Mutating a helical minibinder against a TlpA family disulfide reductase

The starting design was a 70-residue minibinder with two helices, and it had no reliably modelled position on its target, a TlpA family protein disulfide reductase from Nocardiopsis alba. All structures and binding effects described here were predicted by computation, and experiments might show something different.

Target sequence: GRILVLNVWASWCGPCRAEQPVLDEVFAEYGDLGVDFLGVNIKDNETAALAYTENKGVEYPSLYDQPGEIPQAFRETVPPRAIPSTLVISPEGEIAARVIGPTTYGQLTGLLDPLVVEYGFGDPQERPRVSEQESAEPEDTEEADDADASDAPRTEADG

Starting binder sequence: DYKKYRRQYREAEKILERIFEAFEKLLKNLDGDGDEKARERRKRFIEFMQALFRAFEKFMERMERRENKQ

Here is the predicted structure of the unmutated complex.
Amino acid sequence: GRILVLNVWASWCGPCRAEQPVLDEVFAEYGDLGVDFLGVNIKDNETAALAYTENKGVEYPSLYDQPGEIPQAFRETVPPRAIPSTLVISPEGEIAARVIGPTTYGQLTGLLDPLVVEYGFGDPQERPRVSEQESAEPEDTEEADDADASDAPRTEADG
Amino acid sequence: DYKKYRRQYREAEKILERIFEAFEKLLKNLDGDGDEKARERRKRFIEFMQALFRAFEKFMERMERRENKQ
């Protein structure tokens, strides 16, 4: 029973490299809020993948699935060649959310916070914060600007 | 290096144990429904767990080779 962030990645993937600091930051902040992280490395050279995690200092484990069998198991939810992809899996084992393409801090925390609250793991507003965000990002990064264009991705509720 | 791999092995094992616990609860809920969507979700989850387990076996094999080099 914990929340799982499953991240599908490859060392040659530029957007994967770009999102890695976000994943590392959320991992560090949510460790006491019932959230585990597991990477799934696919379609990669295993030596390059190991070097990537060592060079970046990734602290959560990855599984090395070069055939891509793990993404194939949920191909109806996420295209198996979509790298990076992130699944948020509930404590009950259901896919609660998916991100196709790189994630952002606000997007990932926004997906995790309701689950943290729902399952009683704590108050995400009181989580420890990695201080680097204060110097690394200009304020008003306007990725949330025009969130009003949120007729966005229709969750297809039909079977 | 060896200590890092050993730590990651333990973390991955704990994560898989938690996923298996969630799987058991999911199966109990799906058995109660019996509808087609619940059966399809169960099938996909079983496939997912099998793929995770196979990938973890490869990770364990790599860990054993590294231990034997010590």
């Amino acid at each position: 029973g914990r929340i799982l962030v499953l991240n599908v990645w490859a060392s040659w993937c530029g957007p994967c490299r770009a999102e890695q600091p976000v994943l590392d930051e959320v991992f560090a902040e949510y460790g006491d809020l019932g959230v585990d992280f597991l990477g799934v490395n696919i379609k990669d050279n295993e030596t390059a993948a190991l070097a990537y995690t060592e060079n970046k200092g990734v602290e959560y484990p990855s599984l090395y699935d070069q055939p891509g069998e793990i993404p194939q198991a949920f191909r109806e939810t996420v295209p198996p060649r979509a790298i990076p992809s992130t699944l948020v899996i509930s404590p009950e084992g259901e896919i609660a959310a998916r991100v196709i393409g790189p994630t952002t801090y606000g997007q990932l925390t926004g997906l995790l916070d309701p689950l943290v609250v729902e399952y009683g793991f704590g108050d995400p507003q009181e989580r420890p914060r990695v201080s680097e965000q204060e110097s690394a990002e200009p304020e008003d990064t306007e990725e949330a600007d025009d969130a009003d264009a949120s007729d966005a991705p229709r969750t297809e509720a039909d079977g | 290096d060896y200590k890092k791999y050993r730590r990651q092995y333990r973390e991955a094992e704990k994560i898989l144990e938690r996923i298996f616990e969630a799987f058991e609860k999911l199966l109990k809920n799906l058995d109660g429904d019996g509808d087609e969507k619940a059966r399809e979700r169960r099938k996909r989850f079983i496939e997912f767990m099998q793929a995770l387990f196979r990938a973890f076996e490869k990770f364990m094999e790599r860990m054993e080779r590294r231990e034997n080099k010590q």

Each step made one mutation in the parent sequence, meaning the best binder up to that point, and was judged against it.

The first step changed leucine 26 to methionine, and the design ranked about the same. With either hydrophobic side chain at this position in the first helix, the binder's placement was too uncertain for contacts to be assigned. Leucine stayed.

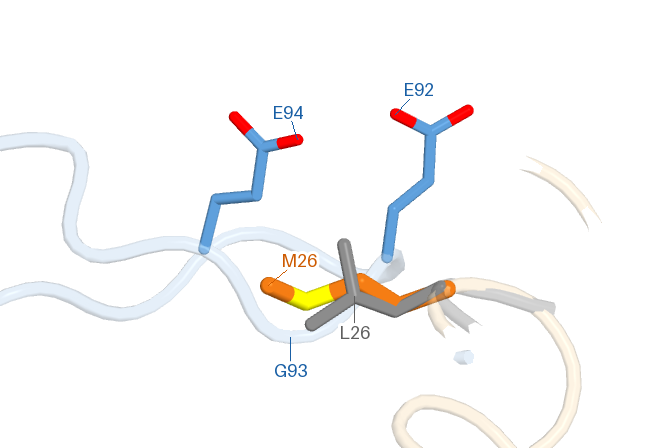
Leucine 26 to methionine, with the old side chain in gray, the new one in orange and target residues Glu92, Gly93 and Glu94 in blue. The close-ups each come from a single predicted structure, whose polar contacts are dashed; some don't hold up in repeat predictions, and the text doesn't count them.

Mutating lysine 4 to arginine ranked higher. The binder now took up a defined position, in which Arg4, near the start of the first helix, rested against the target's Thr53 and hydrogen-bonded to the backbone of Thr53 and Val58. Arginine has the same charge as lysine but spreads its hydrogen-bond donors more widely, which may have helped settle a loosely placed binder. This design became the parent sequence.

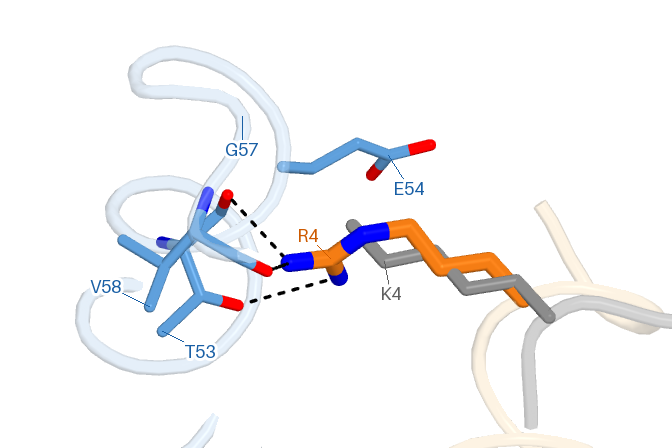
Lysine 4 to arginine, with target residues Thr53, Glu54, Gly57 and Val58.

With tyrosine 5 changed to isoleucine, predicted binding was weaker. The tyrosine had lain against the target's Leu50, which the shorter isoleucine only grazed. Elsewhere, binder residues Arg4 and Gln8 lost hydrogen bonds to the target backbone at Thr53 and Tyr60, respectively, and the binder's Arg62 left the target's Tyr64. The ring may therefore have helped hold the helices in position.

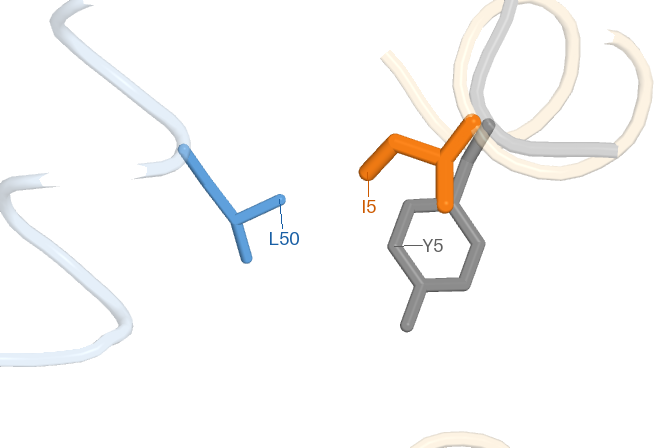
Tyrosine 5 to isoleucine, with target residue Leu50.

The mutation of isoleucine 15 to asparagine ranked far worse. From the middle of the first helix, Ile15 had nestled among target residues Asp36, Leu38 and Pro61, whereas the mutant had no dependable pose. A polar amide on this largely nonpolar patch would probably give up water without finding enough hydrogen bonds in return.

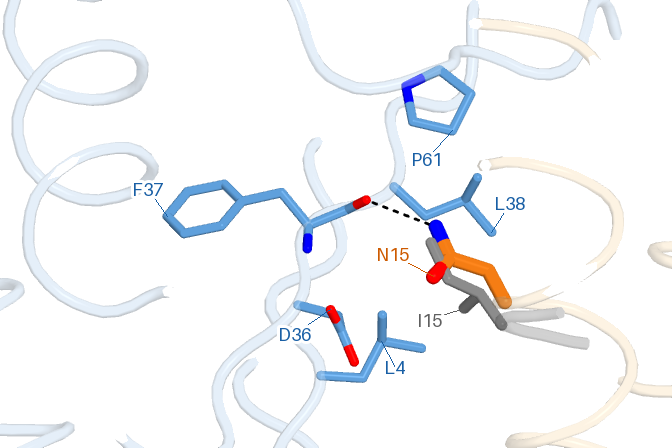
Isoleucine 15 to asparagine, with target residues Leu4, Asp36, Phe37, Leu38 and Pro61.

In the second helix, changing arginine 54 to tyrosine made the modelled interaction much weaker. Arg54 had formed a salt bridge with the target's Glu69, and after the mutation the binder's position became uncertain. A neutral ring cannot replace an ion pair, which suggests that the positive charge mattered here.

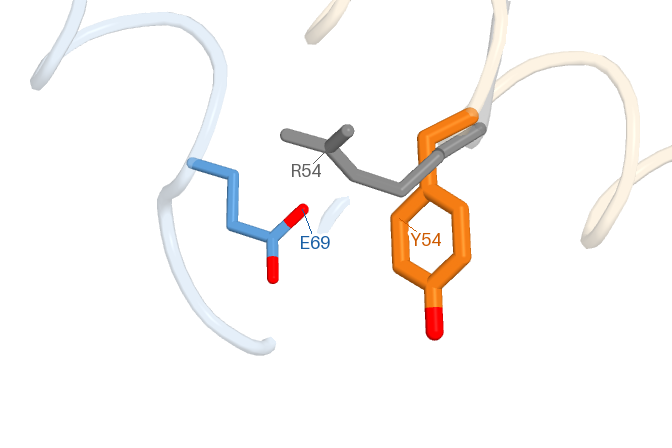
Arginine 54 to tyrosine, with target residue Glu69.

The next step, arginine 18 to glutamine, ranked lower. This first-helix arginine had paired with the target's Asp36 while also lying against the target's Arg2, close to its like charge. Glutamine removed the potential repulsion along with the salt bridge, and no clear pose remained. The attraction to Asp36 apparently outweighed any cost of being near Arg2.

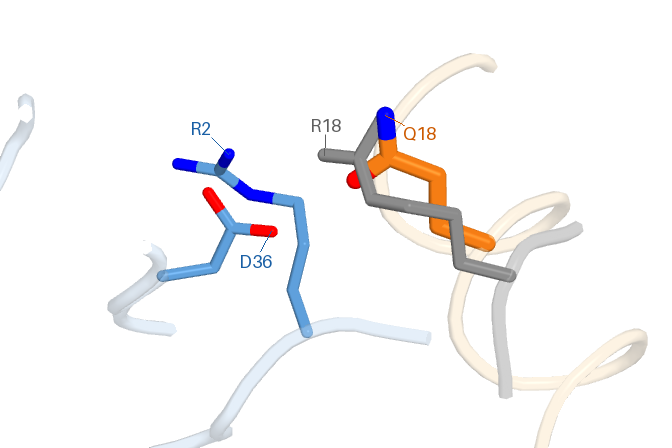
Arginine 18 to glutamine, with target residues Arg2 and Asp36.

At the same position, arginine 18 to methionine ranked far lower than the parent sequence. Again the binder could not be placed with confidence. Methionine resembles the long nonpolar stem of arginine but offers the target's Asp36 neither a charge nor a hydrogen-bond donor, which may explain why it fared worse than glutamine. Arg18 was retained.

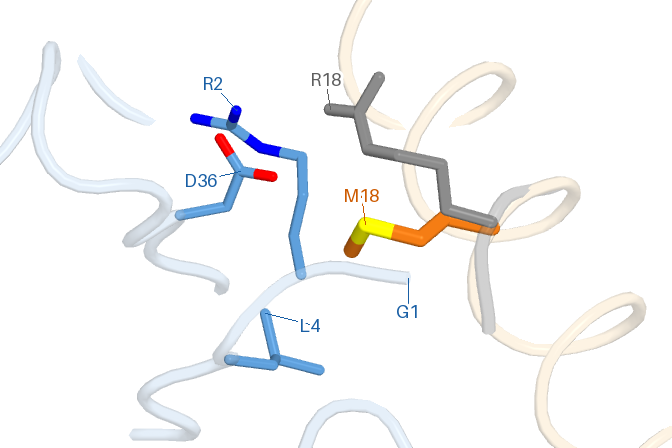
Arginine 18 to methionine, with target residues Gly1, Arg2, Leu4 and Asp36.

Changing alanine 12 to valine weakened predicted binding. The alanine's methyl group had sat against the target's Pro61, and the valine variant lacked a settled pose. Valine may have been too bulky for so close an approach, and its branched side chain is also less suited to a helix.

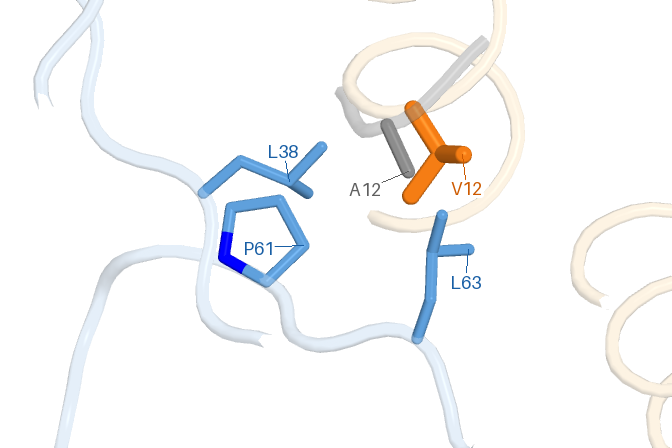
Alanine 12 to valine, with target residues Leu38, Pro61 and Leu63.

When leucine 26 was mutated to threonine, the design ranked worse. In the parent sequence, Leu26 leaned on Glu94 in a target loop, but with threonine the pose was no longer well defined. Methionine had made little difference here, though in a binder that itself had no clear pose. Together the results hint that a longer nonpolar side chain suited this position better than a short polar one.

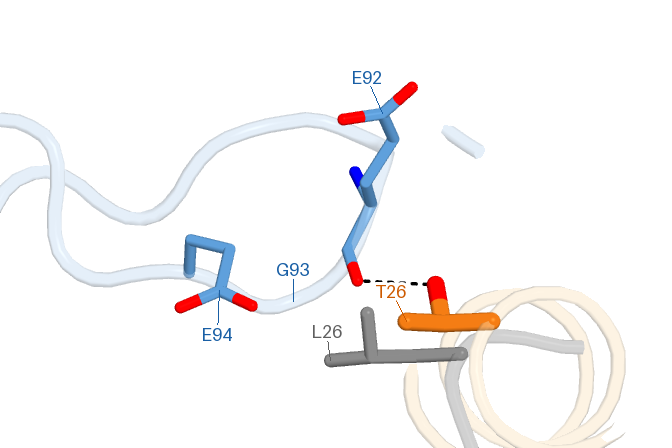
Leucine 26 to threonine, with target residues Glu92, Gly93 and Glu94.

The modelled interaction got weaker on changing arginine 62 to lysine. Late in the second helix, Arg62 had formed a salt bridge with the target's Glu46 and pressed against both Glu46 and Tyr64. Lysine kept the charge, yet left the binder's placement in doubt, so the reach or flat shape of arginine's guanidinium group probably contributed as well.

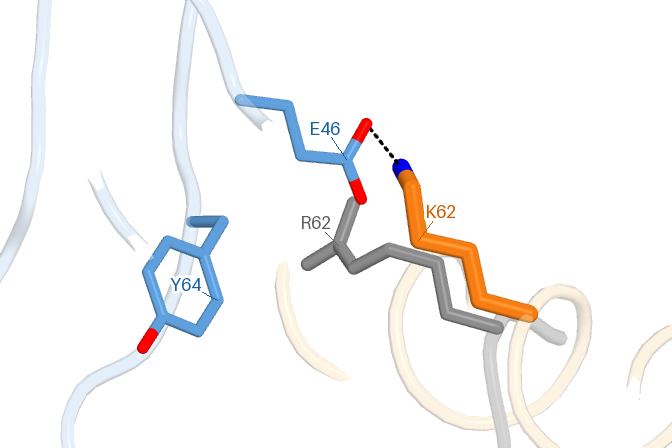
Arginine 62 to lysine, with target residues Glu46 and Tyr64.

Mutating arginine 62 to asparagine also ranked lower. The asparagine hydrogen-bonded to the target's Glu46 but supplied neither the salt bridge nor the contact with Tyr64. Although the binder's Phe59 now met Tyr64, its Arg4 and Gln8 each lost a hydrogen bond to the target backbone, and its Phe48 parted from the target's Ala73. Neither charge nor hydrogen bonding alone seemed to replace arginine, which stayed.

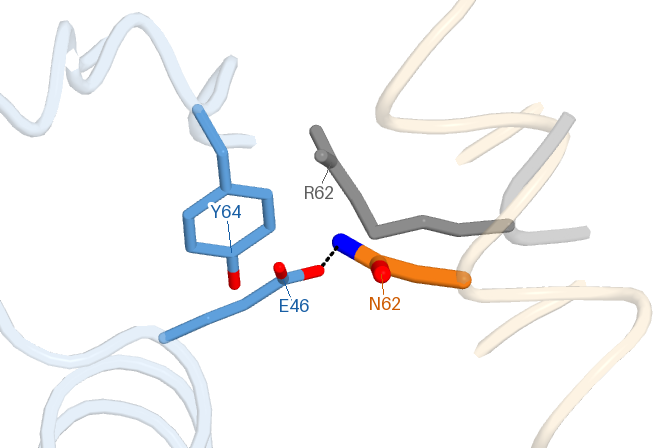
Arginine 62 to asparagine, with target residues Glu46 and Tyr64.

The step from phenylalanine 59 to asparagine ranked far higher. The large ring, on the second helix, had only brushed Ser62 and Leu63 in a target strand. Asparagine instead lay against the target's Tyr64 and hydrogen-bonded to its backbone, to which the binder's Arg62 now bonded too. Binder residues Leu52 and Arg41 gained packing with the target's Leu63 and Glu94, respectively. In exchange, the binder's Gln8 lost a hydrogen bond to the target's Val58, and its Ala22 and Phe23 drew away from the target's Glu92 and Gly93. A small amide probably let the helix sit better along the strand while satisfying exposed backbone groups. The mutation was carried forward.

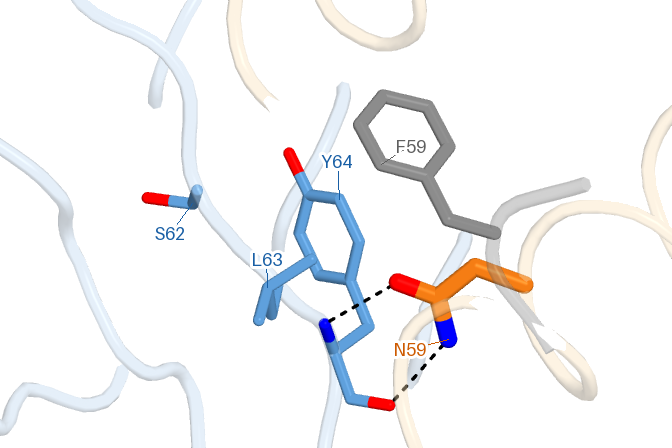
Phenylalanine 59 to asparagine, with target residues Ser62, Leu63 and Tyr64.

Changing arginine 41 to glutamine left predicted binding essentially unchanged. Early in the second helix, glutamine kept the packing against the target's Glu94 but gave up the salt bridge to it. That ion pair seemed to add little, as is common where water can compete. The parent sequence kept Arg41.

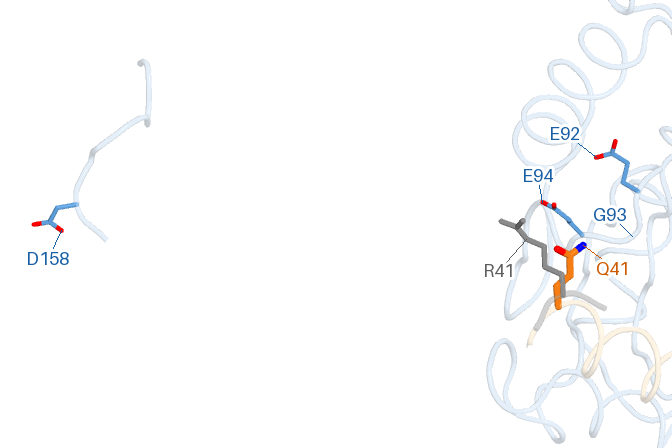
Arginine 41 to glutamine, with target residues Glu92, Gly93, Glu94 and Asp158.

One helical turn along, arginine 44 to methionine made the modelled interaction stronger. The arginine had made no lasting contact with the target, whereas methionine reached the target's Phe74 and Ile95. Covering this hydrophobic pair with a flexible nonpolar chain was the likely benefit, though other contacts shifted too. The binder's Gln8 gained hydrogen bonds to the target backbone at Val58 and Glu59, and its Ile15 traded the target's Leu38 for Leu4. Binder residues Arg41 and Phe45 lost packing with the target's Glu94 and Gly93. Met44 joined the parent sequence.

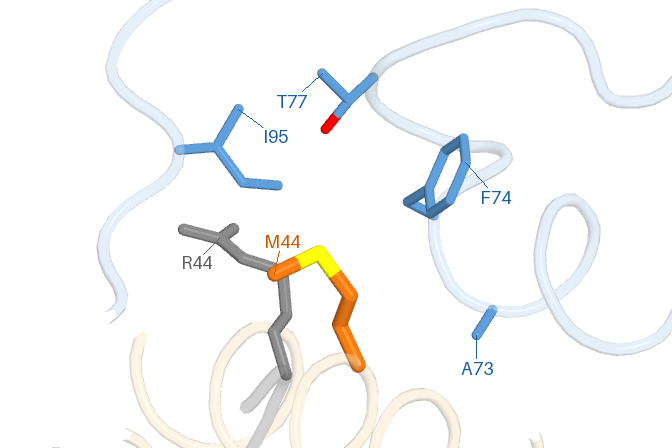
Arginine 44 to methionine, with target residues Ala73, Phe74, Thr77 and Ile95.

The mutation of glutamate 11 to arginine ranked level with the parent sequence. Both side chains rested on the target's Pro61, and arginine added a hydrogen bond to the backbone of the target's Glu59. Since neither the reversed charge nor the new bond made a clear difference, any contribution probably came from the nonpolar stem that both residues share. Glu11 remained.

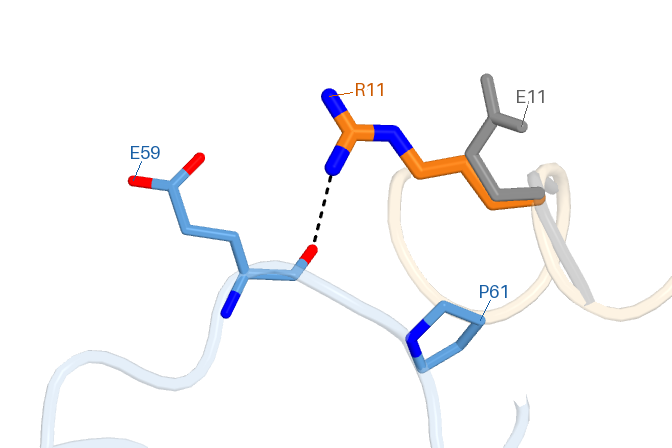
Glutamate 11 to arginine, with target residues Glu59 and Pro61.

With glutamate 47 changed to glycine, the ranking hardly moved. This second-helix glutamate had contacted the target's Ala73 and formed a salt bridge with its Arg75, while glycine kept only a faint contact with Ala73. The contacts do not explain why these losses, and glycine's tendency to loosen helices, carried no evident cost. The mutation was not kept.

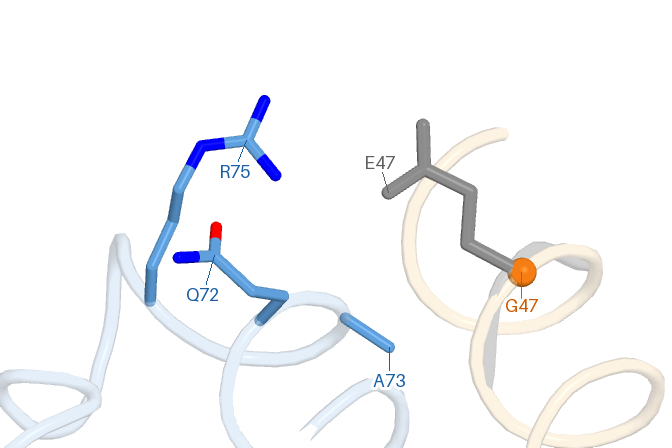
Glutamate 47 to glycine, with target residues Gln72, Ala73 and Arg75.

Mutating glutamate 47 to glutamine likewise gave about the same predicted binding. Glutamine merely skimmed the target's Ala73 and Arg75, and the binder's Ile19 picked up a contact with the target's Ile89. Both replacements suggested that the salt bridge to Arg75 was dispensable, but neither displaced the parent sequence.

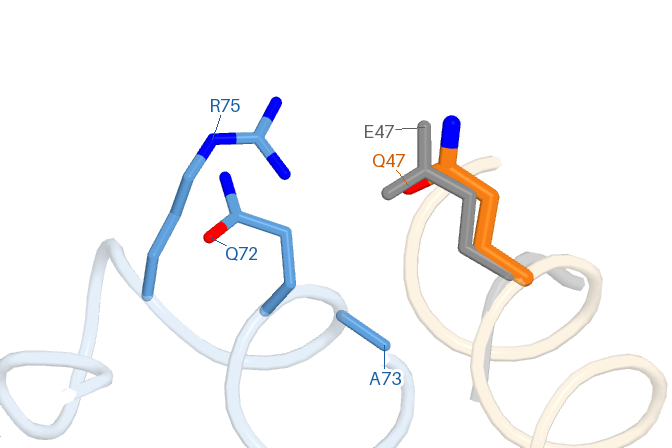
Glutamate 47 to glutamine, with target residues Gln72, Ala73 and Arg75.

A change of arginine 4 to histidine ranked about the same. The hydrogen bonds to the target backbone at Thr53 and Val58 disappeared, leaving only a glancing contact with Val58. Arginine had improved on lysine earlier, but its bonds were apparently unnecessary here, perhaps because Asn59 and Met44 now helped hold the binder in place. Arg4 was kept.

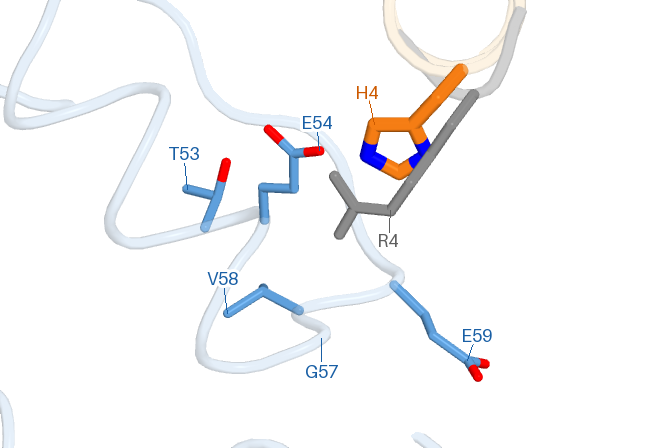
Arginine 4 to histidine, with target residues Thr53, Glu54, Gly57, Val58 and Glu59.

The best design overall combined lysine 4 to arginine, phenylalanine 59 to asparagine and arginine 44 to methionine. It ranked far higher than the starting design, and its interface was predicted with confidence.

Final binder sequence: DYKRYRRQYREAEKILERIFEAFEKLLKNLDGDGDEKARERRKMFIEFMQALFRAFEKNMERMERRENKQ

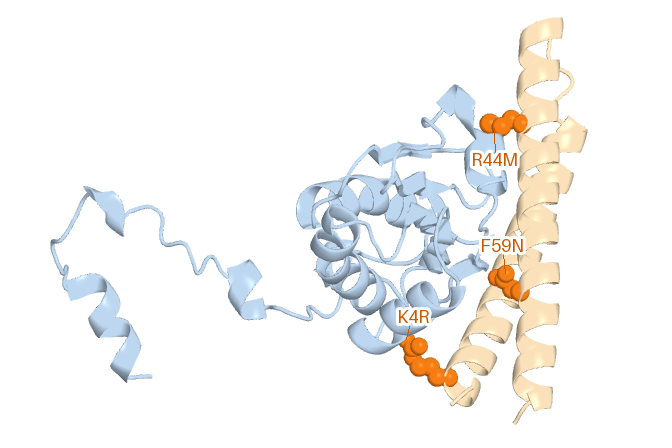
The final complex, with the target in pale blue, the binder in pale orange and the mutated side chains Arg4, Met44 and Asn59 as orange spheres.

For this target, the predictions favored a nonpolar face shared between the two helices. On the first, binder residues Tyr5, Ala12, Ile15 and Leu26 supplied a ring for the target's Leu50, a small side chain for Pro61, and hydrophobic bulk near Leu4 and the loop around Gly93. On the second, Met44 covered the target's Phe74 and Ile95. Binder residues Phe48, Leu52 and Phe56 lay over the patch around the target's Leu63, Ile70 and Phe74, although no mutation tested them.

Around that face, the predictions favored a small amide at binder position 59 to meet the backbone of the target's Tyr64, and arginines at binder positions 18, 54 and 62 to pair with the target's Asp36, Glu69 and Glu46. Binder position 4 did better with arginine than lysine and later accepted histidine, while positions 11, 41 and 47 tolerated the changes tried. The models argued against short polar residues at binder positions 15 and 26, branched replacements at 5 and 12, and exchanging the three paired arginines, even for lysine at 62. They also disfavored leaving a bulky ring at 59 or arginine at 44, where a better-matched side chain could engage the target.